Design review of a nanobody against Ras suppressor protein 1

The nanobody covered the concave face of Ras suppressor protein 1 (RSU1), where the strands of its leucine-rich repeats form a curved sheet. Small hydrophobic and aromatic patches there lie among polar and charged side chains.

Target sequence: SKSLKKLVEESREKNQPEVDMSDRGISSMLDVNGLFSLAHITQLVLSHNKLTTVPPNVAELKNLEVLNFFNNQIEELPTQISSLQKLKHLNLGMNRLNTLPRGFGSSRLLEVLELTYNNLNEHSLPGNFFYLTTLRALYLSDNDFEILPPDIGKLTKLQILSLRDNDLISLPKEIGELTQLKELHIQGNRLTVLPPELGNLDLTGQKQVFKAENNPWVTPIADQFQLGVSHVFEYIRSETYKYLYGRHMQANPEPPKKNNDKSKKISRKPLAAKNK

Starting nanobody: QGQLVESGGGLVQPGGSLRLSCADAGFTFDLYAMAWYRQAPGKERELVARITYGGRTNYADFVKGRFTISRDNAKSTLYLQMNSLKPEDTAMYYCAATKYTPYDLRPTSYDYWGQGTRVTVSA

All structures were generated by modelling, and the effects on binding were predicted from them, with nothing measured. Numbering is sequential along each chain and follows no antibody scheme.

At the start, CDR1 paired D30 with target R136, rested L31 against target R136 and I160, and hydrogen-bonded to target E183 through T28 and Y32. In CDR2, Y53 met target H89 and R56 paired with target D20. CDR3 placed K99 on target Y139 and Y103 on target V66 and N68. Each mutant was made from the incumbent, the best design up to that point.

Y103Q with T108Y, both in CDR3, was predicted to be neutral. In a shifted pose, Q103 hydrogen-bonded to target S47 and N68, and Y108 reached the target's C-terminal tail. Binder R106 lost its salt bridge to target D23, which may have offset those gains. The starting design remained the incumbent.

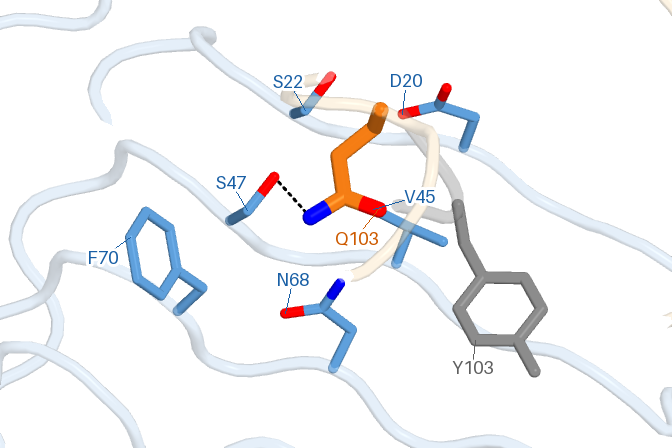
Y103Q is shown near target V45, S47 and N68, with the old side chain in gray (overlaid on the new pose), the new one in orange and target residues in blue. Dashes in these pictures mark polar contacts in a single prediction; the description keeps to bonds found in a majority of the models.

With K99R and P102E in CDR3, predicted affinity rose, and this mutant became the incumbent. R99 stayed against target Y139 and added a salt bridge to target E114, despite lying near the positive target R164. E102 made no lasting contact. The salt bridge was a plausible contributor, but neither substitution was tested alone.

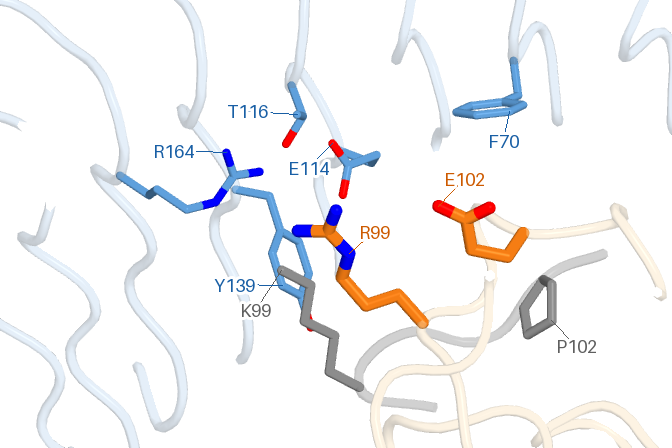
K99R and P102E are shown with target F70, E114, Y139 and R164.

Y103W left predicted affinity about level and was not kept. The larger ring held on to target V45 but left target N68, while the pose moved and binder R56 gained a salt bridge to target E18.

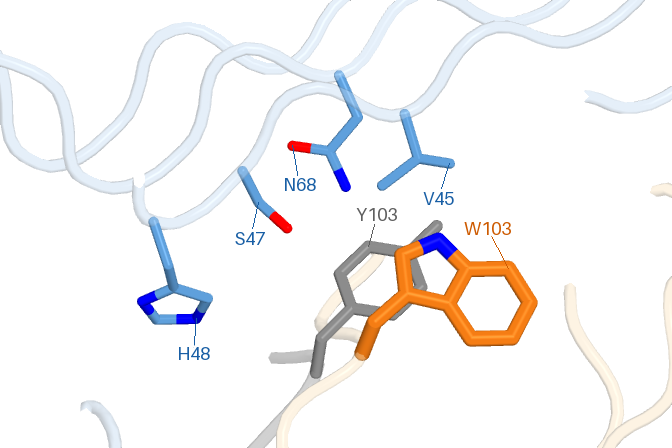
Y103W is shown beside target V45, S47, H48 and N68.

Combining Y53W in CDR2 with the reversion R99K gave a comparable predicted binder, so the incumbent stood. W53 traded a hydrogen bond to target H89 for extra packing against target V66. K99 lost the salt bridge to target E114, suggesting that this bond was either dispensable or compensated in the altered pose.

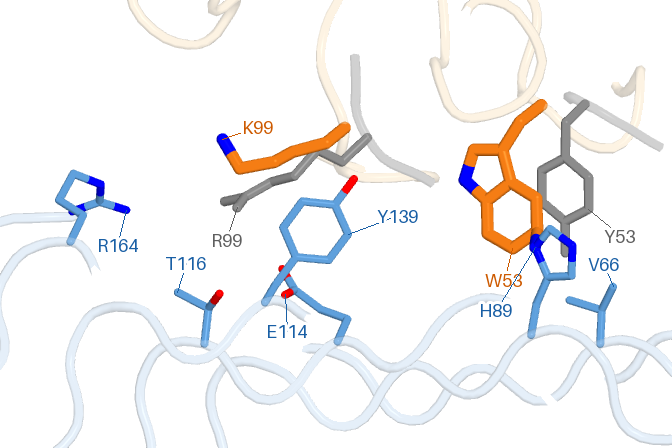
Y53W and R99K are shown with target V66, H89, E114 and Y139.

The CDR3 set R99K, E102Y and Y103W was expected neither to help nor to hurt, and was set aside. K99 again gave up target E114, Y102 found no stable partner, and W103 lay against target D20 and V45. Both earlier substitutions had been replaced at no clear cost, which left the source of their benefit unresolved.

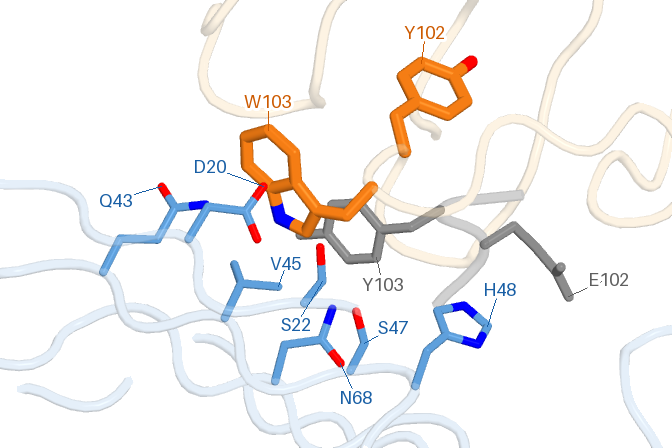
E102Y and Y103W are shown with target D20, V45 and N68.

F27D in CDR1, together with A97R and Y103W in CDR3, made a better predicted binder and the new incumbent. R97 formed a salt bridge to target E183, which alanine could not offer, whereas D27 and W103 only grazed the target. The nanobody also resettled, bringing its Y32 against target E183 and its T101 into a hydrogen bond with target N91. The gain could have come from the charge pair, the new pose or both.

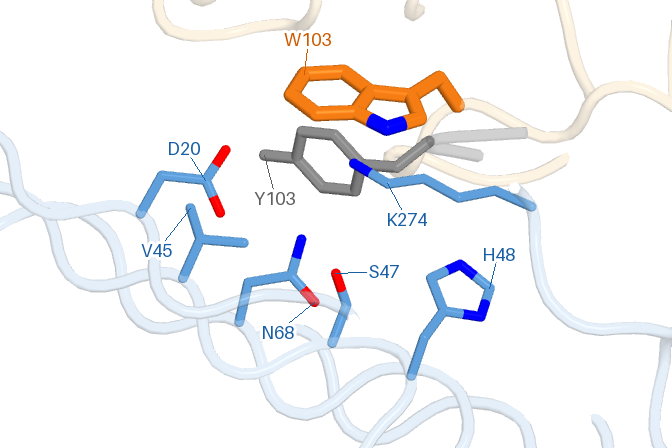
Y103W is shown with target V45, H48, N68 and K274.

G54E in CDR2, F62S in the framework, and R99L, T108S and S109E in CDR3 were jointly predicted to be beneficial, and all were carried forward. R99 had by then been left near target R164 without a salt bridge. Leucine removed that likely repulsion and fitted against target Y139, I160 and H185, a patch suited to a nonpolar side chain. E54 hydrogen-bonded to target N68 and E109 to the backbone of target S267, while S62 and S108 had no regular partners. The individual contributions could not be separated.

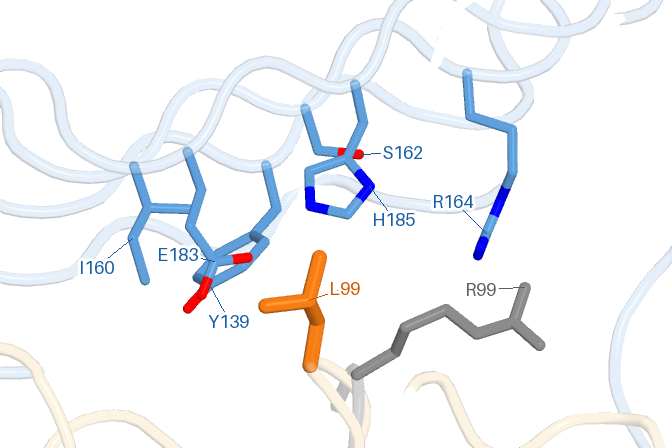
R99L is shown among target Y139, I160, R164 and H185.

When R56T and N58M in CDR2 were combined with Y100H and E109S in CDR3, predicted affinity fell and the mutant was dropped. The short T56 lost the salt bridge to target D20, H100 lost the hydrogen bond to target R164, and S109 let go of target I266 and S267. M58 exchanged a hydrogen bond for packing along the target's tail, apparently too little to replace these polar contacts.

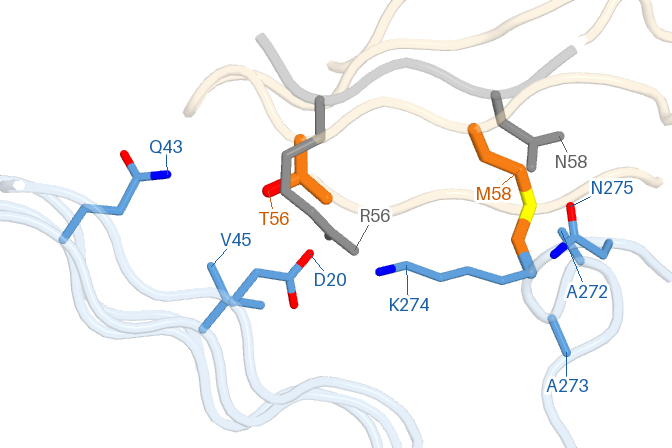
R56T and N58M are shown with target D20, Q43, V45 and A272 to N275.

T28Q in CDR1 plus E102V in CDR3 produced a poorer predicted binder, also discarded. T28 had fitted against target Q159, I160 and K182, but the longer glutamine kept only K182. E102, initially without a partner, had come to hydrogen-bond with target N68 and, through its backbone, target L271. Valine retained only the packing against target F70, and binder E54 also lost target N68 as the pose moved. Either site could have caused the decline.

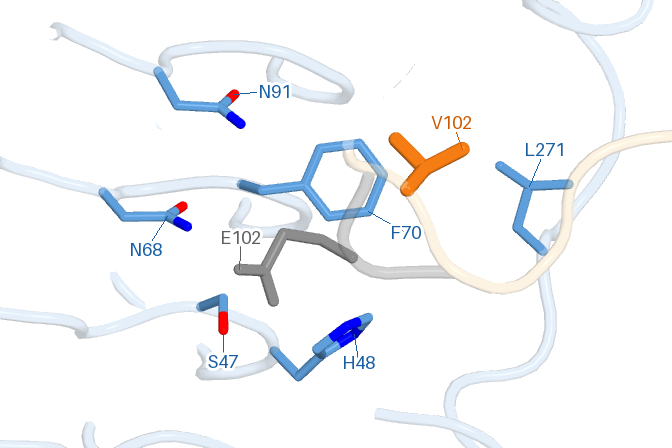
E102V is shown near target N68, F70, N91 and L271.

Rewriting CDR3 with R97A, W103G, D104W, L105D and R106L was expected to help slightly, and this mutant became the incumbent. W104 took over the contact with target F70 from W103, while D105 and L106 merely brushed the target's tail. A97 gave up the salt bridge to target E183, but binder Y112 gained a hydrogen bond to that glutamate in the shifted pose. Such trades may explain why the gain was small.

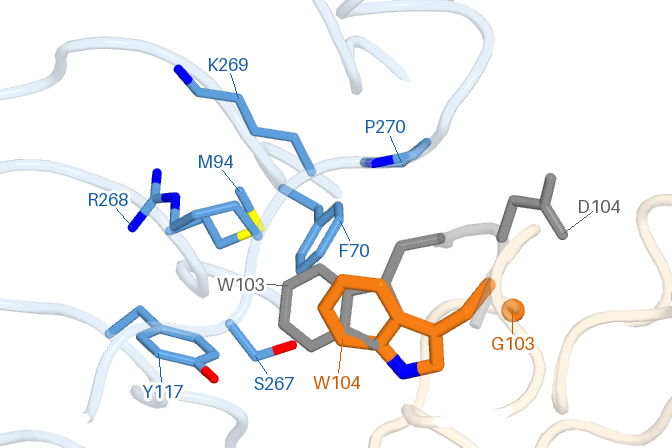
W103G and D104W are shown with target F70, M94 and S267 to P270.

E54S in CDR2 with D111Q in CDR3 was predicted to be strongly deleterious and was rejected. Serine no longer reached target V66 and N68, and glutamine lost the salt bridge that D111 had made with target R164. Binder L31 and Y53 also shed contacts on the central sheet. One or both acids probably helped to seat the nanobody.

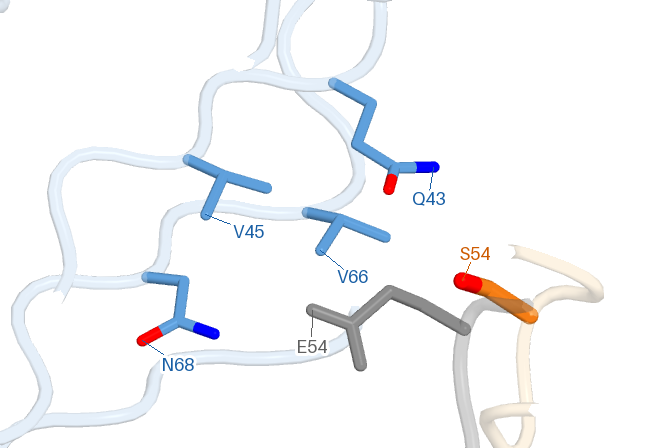
E54S is shown beside target Q43, V45, V66 and N68.

G103P in CDR3 made no appreciable difference to predicted affinity and was not adopted. Neither residue held a contact with the target. As the pose adjusted, binder W104 gained packing against target H48, while binder L31 and L99 lost backbone hydrogen bonds to target Y139.

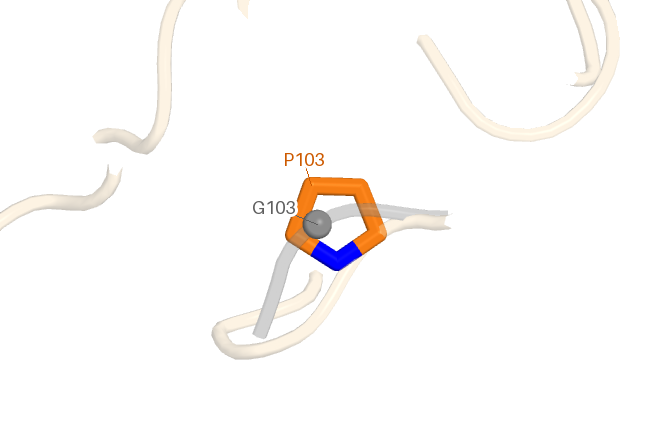
G103P is shown with no target residue close enough to draw.

Pairing L31F in CDR1 with G103P raised predicted affinity, and both were kept. F31 preserved the leucine's packing against target R136, A137 and I160 and extended it to target V112 and Q159. P103 only skimmed target R268. Since proline alone had been neutral, the ring's fuller coverage of this partly hydrophobic patch was the likely cause, although it may have needed the proline.

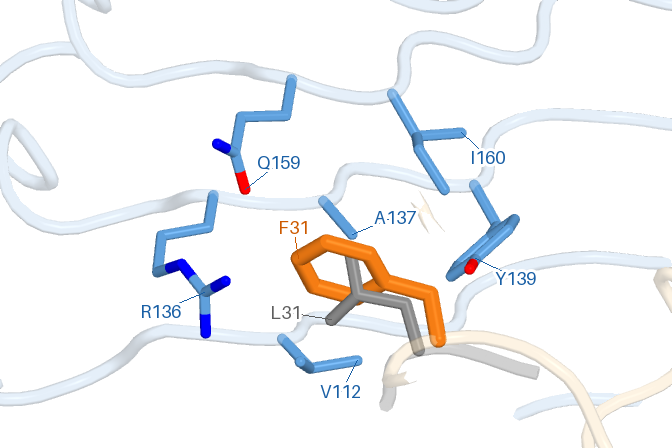
L31F is shown among target V112, R136, A137, Y139, Q159 and I160.

W104V in CDR3 was predicted to be neutral, leaving the incumbent in place. Tryptophan had lain against target H48 and R268 to P270, whereas valine met target L271 and A272. Binder E109 lost a salt bridge to target R268 as binder D111 gained one to target K211. The tail appeared to accommodate either side chain.

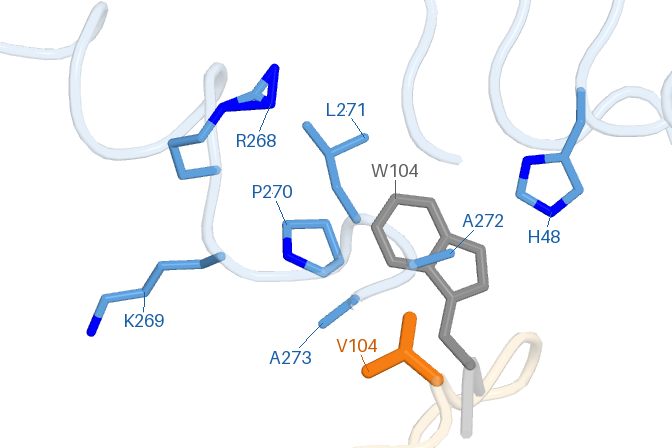
W104V is shown with target H48 and R268 to A273.

The best design overall was the mutant that added L31F and G103P. It was a far better predicted binder than the start, with a confidently modelled interface. Relative to the start, it carried F27D, L31F, G54E, F62S, K99L, P102E, Y103P, D104W, L105D, R106L, T108S and S109E.

Final nanobody: QGQLVESGGGLVQPGGSLRLSCADAGDTFDFYAMAWYRQAPGKERELVARITYEGRTNYADSVKGRFTISRDNAKSTLYLQMNSLKPEDTAMYYCAATLYTEPWDLPSEYDYWGQGTRVTVSA

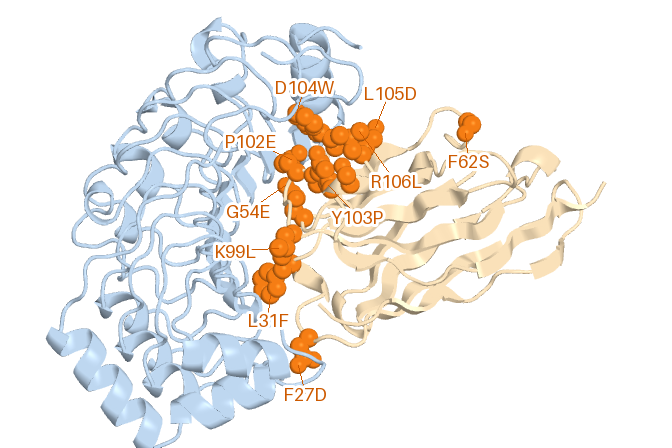
The final complex is shown with the target in pale blue, the binder in pale orange and the side chains changed from the start as orange spheres.

Taken together, the predictions favored a binder with nonpolar side chains on the middle of the sheet and polar partners around them. The clearest evidence was for phenylalanine at binder position 31, over target V112, A137 and I160. Beside it, compact T28 and aromatic Y32 hydrogen-bonded to target E183, D30 paired with target R136, and Y53 covered target H89 and V112. In CDR3, grouped substitutions supported leucine at 99 near target H185 and glutamate at 102 near target N68, with T101 bonding to target N91 and E114. Binder positions 103 and 104 tolerated varied side chains, and extra bulk there brought no clear predicted benefit.

The predictions disfavored stripping charged side chains from CDR2 and CDR3. Every poorer mutant had lost an acid, though always alongside other changes. They argued for keeping binder R56, E102 and E109, and most strongly against neutralizing binder E54 and D111 together.